We start with a 65-residue helical minibinder, modelled against an ERCC4 domain-containing protein from Heliobacteriaceae.

Here is the target: MYRGKNPNRVHVEQSTHDRCVQAVAENLAADGYHVLADHIHWEPGAPHEISHCVPDILAKKGDQTTVFEVETCSTISDIHTREQLAAFSLTYPTVLVIPQDCLSRFLEGGPVEHARNYLKGWGLHRVTLATFDPRSQKLQIHR

And here is the starting binder: QLSEQEVEEYSAYFREALKNPDQKAKLQKMLKHKPGLSDDEMVRELIEGIRENPETFYYFKKLLQ

The two are predicted to dock like this:
């Protein structure tokens, strides 16, 4: 089991996860953030550990430091995800990034409501939710 | 896009899951907004969800474990 990987994610989902990390890091860098990213051999390097967990992305602009954690459809509800988000949000503003299109046919409100329900049940009210659209490569924040 | 072979493989997977009462109940819960579906109709709905986003299959695999 790799350090920094979600142990419940199958290999093909890890590739999808890593492509999302790449796109988010590139978007943030284009917006003027100094970006550290894990998993993708990002040239400036990977983030440091925060409470024994390494976030997927740490981005800094001015005095603001923000952590981004990317999940796939099957990992949004994991205990591992809860632990990571809790750890990161104690130190930095934290964004949970999820796929835009997963579970939409099965869940009212789609993946956004699915993730919001877990964040609420976990007491993680300060974690910001964002969706990623792999076709447009765009991140949408859901405040 | 799903190939014809992938559709057959995923369909077989869900047909087997529907033979297990506990797994069938979990799938029925995911489809509660469309009550009264036959097993074949449930499989078609599940496959359509996977066509929309293939990662959905891994969510169902985890759900049915």
């Amino acid at each position: 089991m790799y350090r920094g990987k979600n142990p419940n994610r199958v290999h093909v989902e890890q590739s999808t996860h890593d492509r999302c990390v790449q796109a988010v890091a590139e978007n943030l860098a284009a917006d003027g953030y100094h970006v550290l990213a894990d998993h993708i051999h990002w040239e400036p390097g990977a983030p440091h550990e925060i409470s024994h967990c390494v976030p997927d992305i740490l981005a800094k602009k001015g005095d603001q430091t923000t952590v981004f954690e990317v999940e796939t459809c099957s990992t949004i509800s994991d205990i591992h995800t809860r632990e990571q988000l809790a750890a990161f949000s104690l130190t930095y503003p934290t964004v949970l990034v999820i796929p835009q299109d997963c579970l939409s046919r099965f869940l009212e409100g789609g993946p956004v409501e699915h993730a919001r329900n877990y964040l609420k049940g976990w007491g993680l009210h300060r974690v910001t939710l964002a969706t990623f659209d792999p076709r447009s490569q765009k991140l949408q924040i859901h405040r | 896009q799903l190939s014809e072979q992938e559709v057959e493989e995923y369909s077989a997977y869900f047909r087997e899951a529907l033979k297990n009462p506990d797994q069938k109940a979990k799938l029925q819960k995911m489809l509660k907004h469309k009550p009264g579906l036959s097993d074949d109709e449930m499989v078609r709905e599940l496959i359509e969800g996977i066509r929309e986003n293939p990662e959905t299959f891994y969510y169902f695999k985890k759900l049915l474990q």

The binder's second and third helices and the loop between them gather around the target's Arg105 and Phe106. Its fourth helix reaches across to the target's Glu13, Thr16, Cys73, Ser74 and Asp78. Every structure and change in binding here is a computed prediction, not a measurement.

Round one edits the binder's Val7 to Ile, Met30 to Ala and Asn53 to Asp. Val7 has no steady contact, Met30 rests on target Phe106, and Asn53 meets target Asp101 and Cys102. Predicted binding drops, so the starting design remains the current lead. The model cannot place this variant reliably, and we cannot single out a culprit.

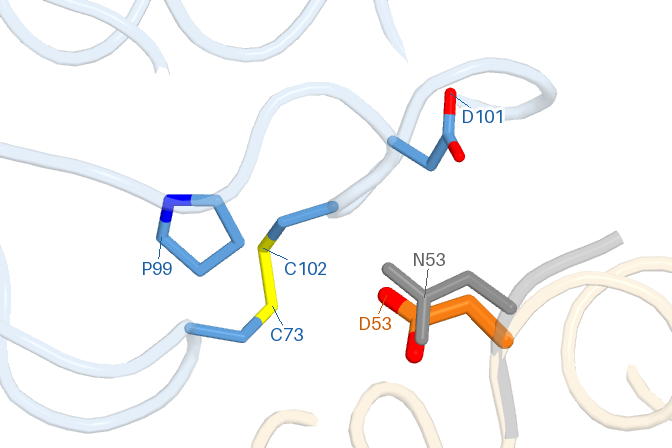
Asn53 to Asp near target Asp101 and Cys102, with the old side chain gray, the new one orange and the target blue. Dashes in these pictures mark polar contacts in a single prediction; the description keeps to bonds found in a majority of the models.

Round two changes Gly49, which grazes target Arg105 and Phe106 from the third helix, to Ala. With alanine in place, the binder is predicted to underperform the current lead. No dependable pose emerges; perhaps even a methyl group crowds this spot.

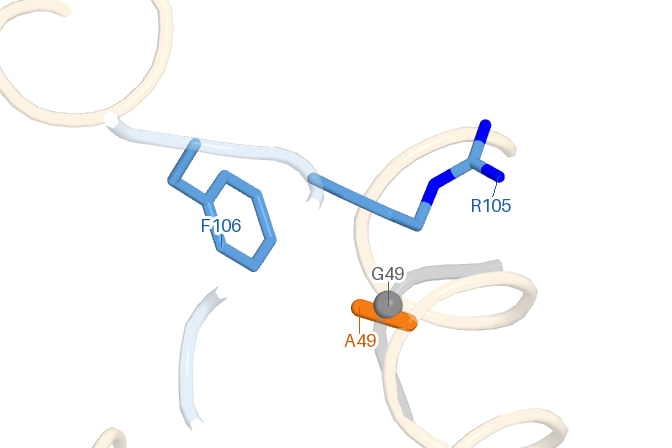
Gly49 to Ala, beside target Arg105 and Phe106.

Round three takes Met30, lying against target Phe106, to Leu. The modelled effect on binding is neutral, and we keep methionine. Leucine touches the same ring, while the binder's Asn53 loses target Asp101. One hydrophobic side chain apparently stands in for another.

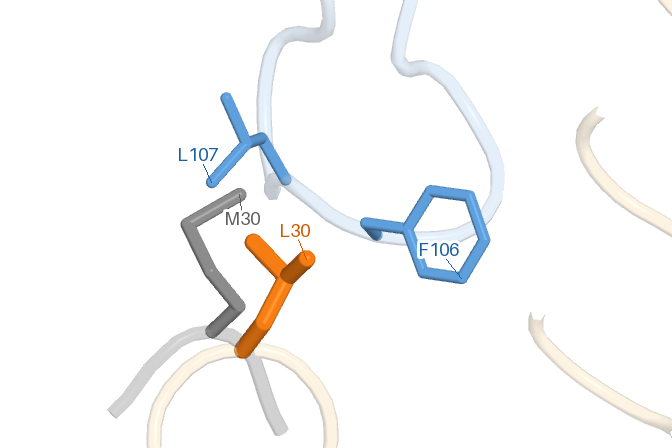
Met30 to Leu, with target Phe106 and Leu107.

Round four shortens Glu55 to Asp in the fourth helix. The glutamate touches target Thr16 and Cys73, hydrogen bonding to the latter's backbone. The predicted verdict is improved binding, and this becomes the current lead. Aspartate keeps both neighbours, moves its hydrogen bond to Thr16, and also meets target Glu13. The shorter reach may suit the threonine well enough to offset bringing two negative charges together.

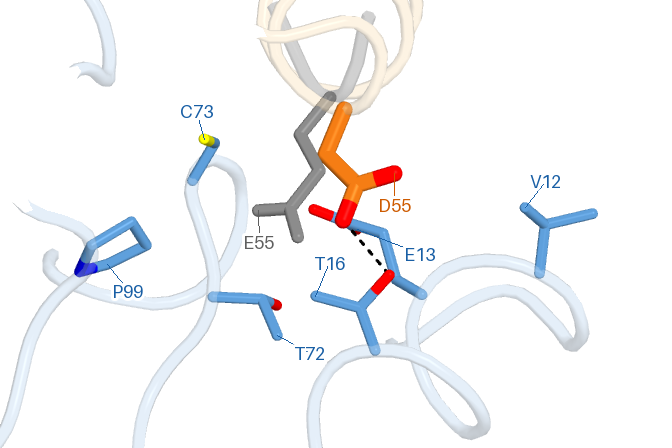
Glu55 to Asp, among target Glu13, Thr16 and Cys73.

Round five combines Gly49 to Ala, Asp55 back to Glu, and Tyr58 to Phe. On the target, the glycine skims Arg105 and Phe106, the aspartate bonds to Thr16, and the tyrosine covers Val10, Val12 and Glu13. Binding falls sharply, per the model, which finds no convincing placement. Both Ala49 and Glu55 have already compared poorly, so they plausibly contribute.

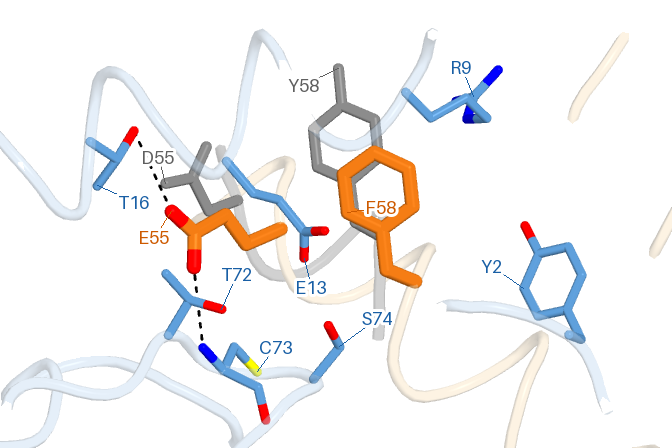
Asp55 to Glu and Tyr58 to Phe, near target Glu13, Thr16 and Cys73.

Round six tries Tyr58 to Phe alone, removing the hydroxyl from the ring over target Val10, Val12 and Glu13. This binder matches the current lead in predicted binding, and tyrosine stays. Phenylalanine sits against target Arg9 and Glu13, suggesting that the hydroxyl is dispensable.

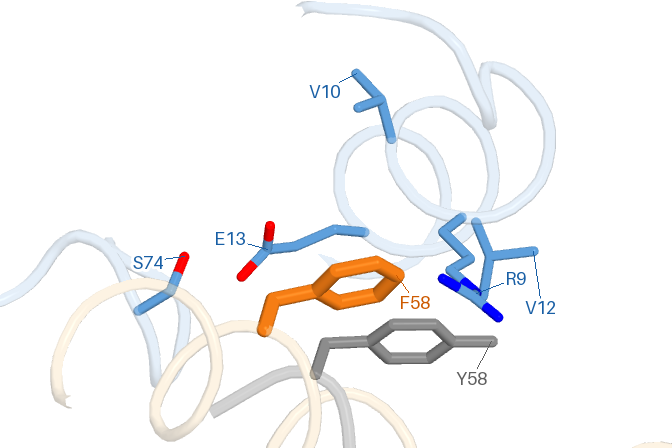
Tyr58 to Phe, with target Arg9, Val10, Val12 and Glu13.

Round seven pairs Leu46 to Ser with Lys62 to Ile. The leucine presses on target Phe106; the lysine hydrogen bonds to the backbone of target Ser74 and forms a salt bridge with Asp78. The computed effect is a large reduction in binding, with no trustworthy pose. Giving up a hydrophobic contact, a charge pair, or both could explain it.

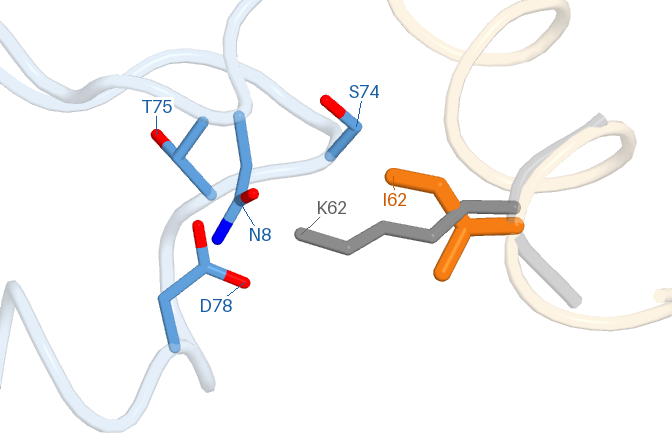
Lys62 to Ile, overlaid on the earlier design's pose near target Ser74 and Asp78.

Round eight turns Phe60, the fourth helix's contact with target Phe106, to Arg. The model's verdict is much weaker binding, and it cannot settle the binder on the target. A charged group is probably a poor replacement for a ring in this hydrophobic cluster.

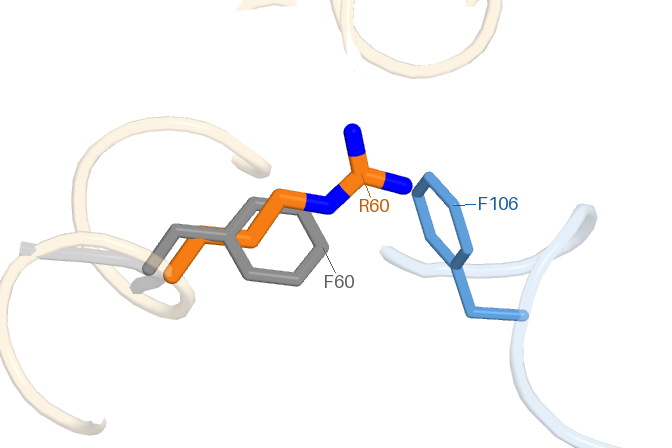
Phe60 to Arg, overlaid on the earlier design's pose beside target Phe106.

Round nine edits Glu9 to Asp and His33 to Asn. Glu9 has no lasting target contact, while His33 hydrogen bonds to the backbone of target Arg105. Predicted binding holds steady, and neither edit is kept. Neither new residue engages the target consistently, so that histidine bond seems to contribute little.

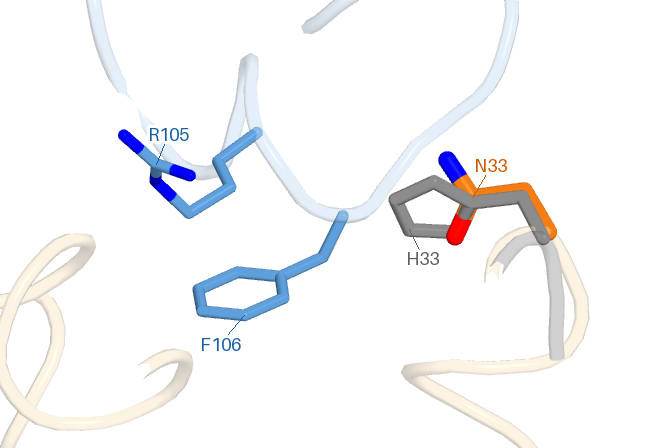
His33 to Asn, near target Arg105 and Phe106.

Round ten brings Lys34 to Tyr, Tyr59 to Val and Lys62 to Gln. Lys34 lies near the like-charged target Arg105, Tyr59 rests on target Cys73, Ser74 and Leu103, and Lys62 holds target Ser74 and Asp78. With these edits, predicted binding falls far short of the current lead's. The pose is uncertain; losing the large ring or the salt bridge may matter, but this round cannot separate the edits.

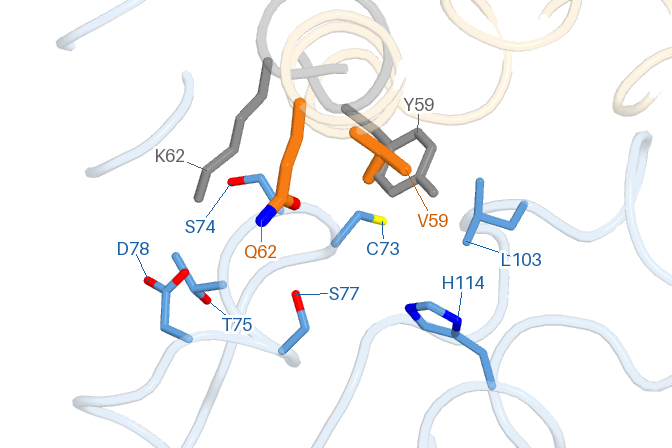
Tyr59 to Val and Lys62 to Gln, with target Cys73, Ser74, Asp78 and Leu103.

Round eleven changes Glu45, salt-bridged to target Arg105, to Phe. The expected effect on binding is neutral, so glutamate stays. The ring lies against target Arg105 and Phe106, while the binder's Lys34 and Glu48 part from that arginine. New packing may roughly repay the lost charge pair.

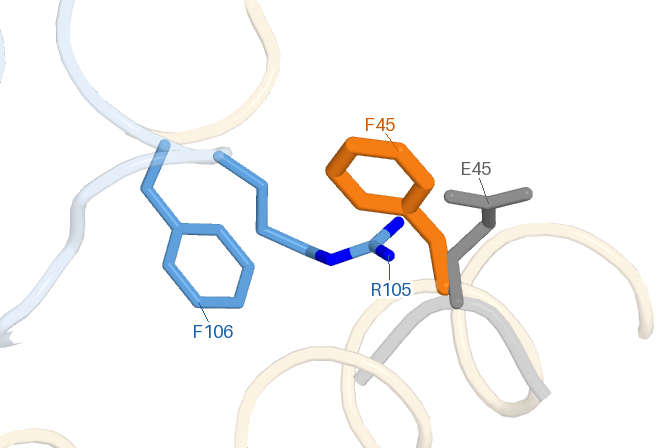
Glu45 to Phe, beside target Arg105 and Phe106.

Round twelve makes two loop edits, His33 to Arg and Asn53 to Asp. The histidine bonds to target Arg105's backbone, and the asparagine touches target Asp101. Modelled binding improves, and both edits carry forward. Arg33 only brushes the target from Ser104 to Glu108, and Asp53 meets target Asp101 and Cys102, while the binder's Asp55 and Tyr59 lose target Cys73. These contacts offer no clear explanation, and neither edit can claim the gain alone.

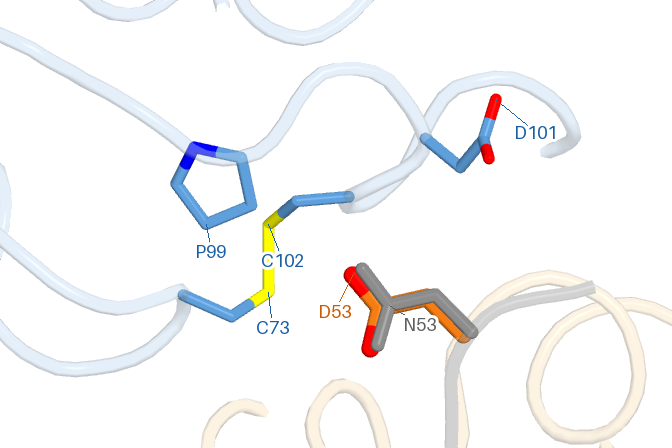
Asn53 to Asp, with target Cys73, Pro99, Asp101 and Cys102.

Round thirteen takes Leu31, a loop residue against target Phe106, to Met. Binding rises, per the model, and Met31 joins the current lead. It keeps the same partner, and the binder's Phe60 now also reaches target Leu103. The flexible, unbranched methionine may let the cluster settle more snugly.

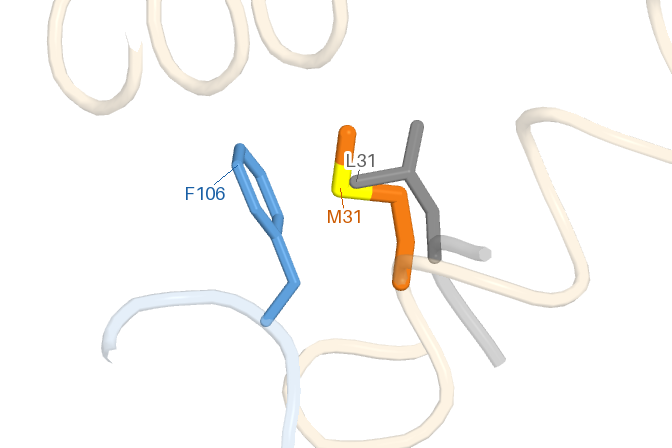
Leu31 to Met, beside target Phe106.

Round fourteen changes Gly49, in glancing contact with target Arg105 and Phe106, to Ile. With isoleucine in place, the binder is predicted to trail the current lead badly, and it has no reliable pose. Taken with the alanine result, this suggests there is little room for a side chain here.

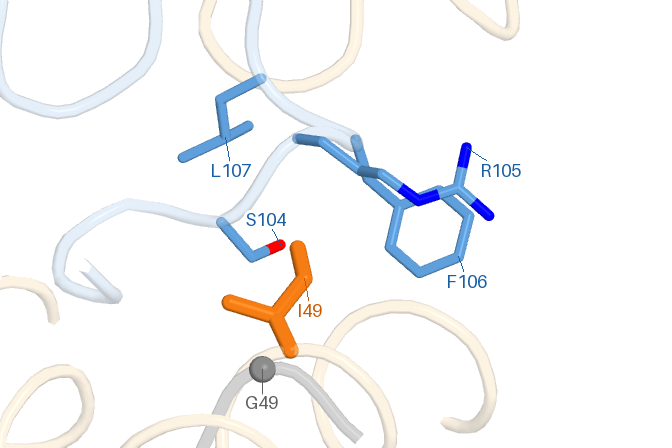
Gly49 to Ile, facing the target from Ser104 to Leu107.

Round fifteen edits Lys34, whose positive charge sits near target Arg105, to Leu. The predicted effect on binding is neutral, and the edit is set aside. Leucine reaches target Phe106, the binder's Arg33 gains a backbone hydrogen bond to that residue, and its Glu52 settles against Arg105. But binder Met30 loses Phe106, so gains and losses may cancel.

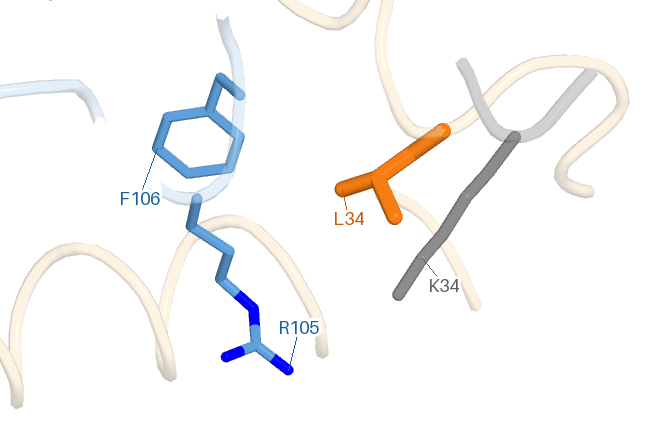
Lys34 to Leu, near target Arg105 and Phe106.

Round sixteen turns Glu48, lying along target Arg105, to Gln. The computed verdict is steady binding, and the current lead stands. Glutamine keeps the contact, so the charge here seems unnecessary. Again the binder's Glu52 gains packing against Arg105, and its Met30 leaves target Phe106.

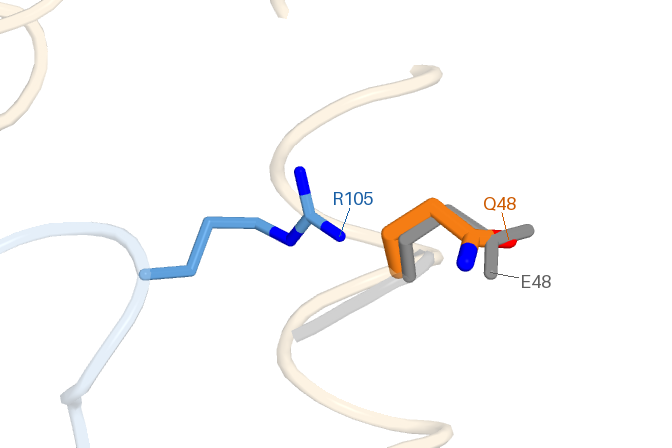
Glu48 to Gln, alongside target Arg105.

Round seventeen tries Lys62 to Gln alone, where the lysine bonds to target Ser74's backbone and pairs with Asp78. Predicted binding drops steeply. Glutamine hardly reaches either partner, and the binder's Glu52 and Met30 shift as in the previous round. Since those shifts come with no penalty there, the likely cause is losing lysine's reach and positive charge.

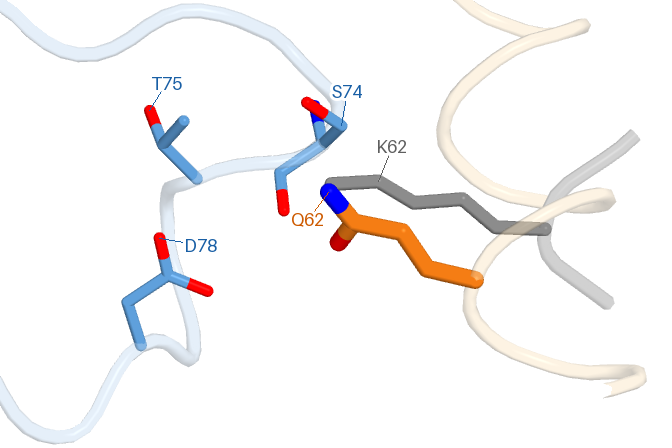
Lys62 to Gln, with target Ser74, Thr75 and Asp78.

Round eighteen combines Tyr13 to Phe, Met30 to Ala and Lys34 to Leu. Tyr13 has no steady target contact, Met30 touches target Phe106, and Lys34 neighbours target Arg105. With all three, the binder outperforms the current lead in the model and replaces it. Phe13 still has no steady partner and Ala30 only skims the target, but Leu34 covers Phe106. The backbones of binder Lys32 and Arg33 hydrogen bond to that phenylalanine's backbone, and binder Glu52 lies against Arg105. Perhaps alanine makes room for the loop to close in. Leu34 alone is neutral, though, and the other two edits are never isolated.

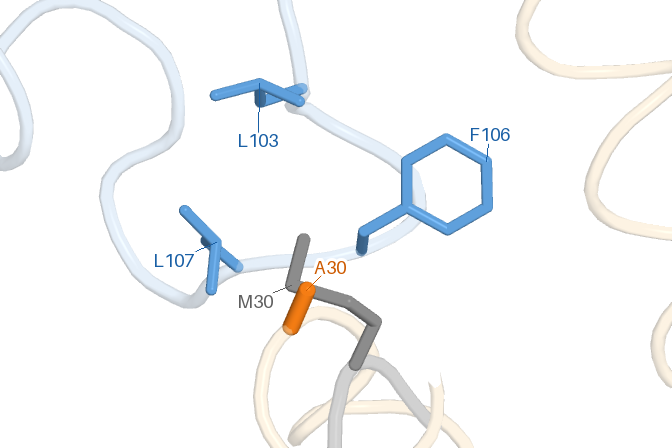
Met30 to Ala, near target Leu103, Phe106 and Leu107.

Round nineteen reverses a charge with Glu52 to Lys, where the glutamate rests on target Arg105 and forms a salt bridge with it. The predicted effect is reduced binding, so glutamate stays. Lysine touches target Asp101 instead, which apparently does not make up for the lost pairing.

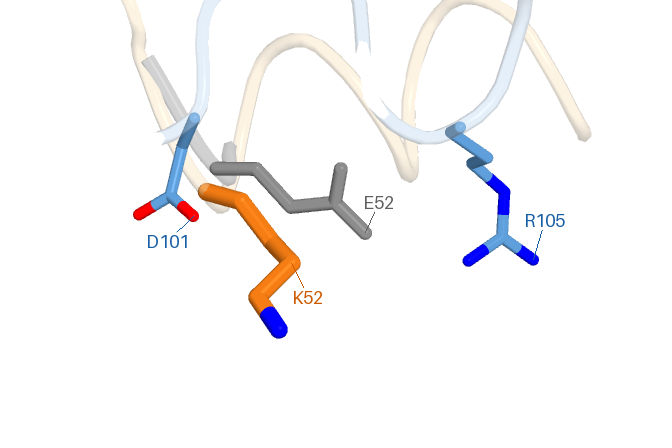
Glu52 to Lys, with target Asp101 and Arg105.

The best design overall comes from round eighteen, with a confidently modelled interface and predicted binding far better than the start's. It carries Tyr13 to Phe, Met30 to Ala, Leu31 to Met, His33 to Arg, Lys34 to Leu, Asn53 to Asp and Glu55 to Asp.

Here is its sequence: QLSEQEVEEYSAFFREALKNPDQKAKLQKAMKRLPGLSDDEMVRELIEGIREDPDTFYYFKKLLQ

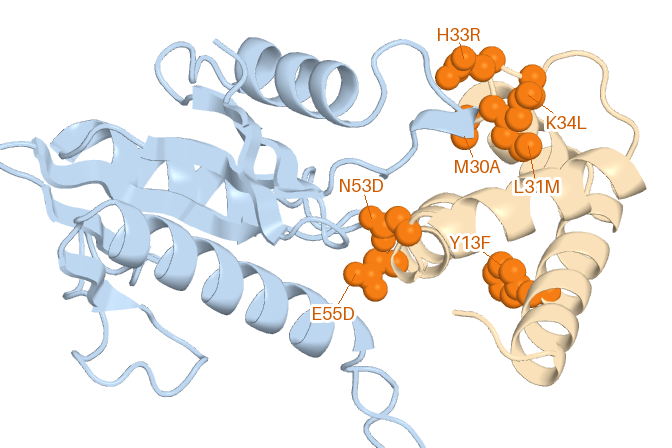
The final complex, with the target pale blue, the binder pale orange and side chains that differ from the start as orange spheres.

So what does this target want? The predictions favor a hydrophobic cradle for its Phe106, built here from the binder's Met31, Leu34, Leu46 and Phe60, with glycine at 49. In the best model, the binder's loop adds backbone hydrogen bonds, and its Arg33 pairs with target Glu108. Facing target Arg105, an acid is preferred to lysine at binder position 52, while the charge at either 45 or 48 appears negotiable.

Along the binder's fourth helix, the predictions favor a short acid at 55 for target Thr16 and lysine at 62 for target Ser74 and Asp78. Either tyrosine or phenylalanine serves at 58. Tyr59, like Leu46, looks worth keeping, though neither is tested alone. What the predictions discourage is bulk at 49, a positive charge at 52 or 60, and a neutral replacement for Lys62.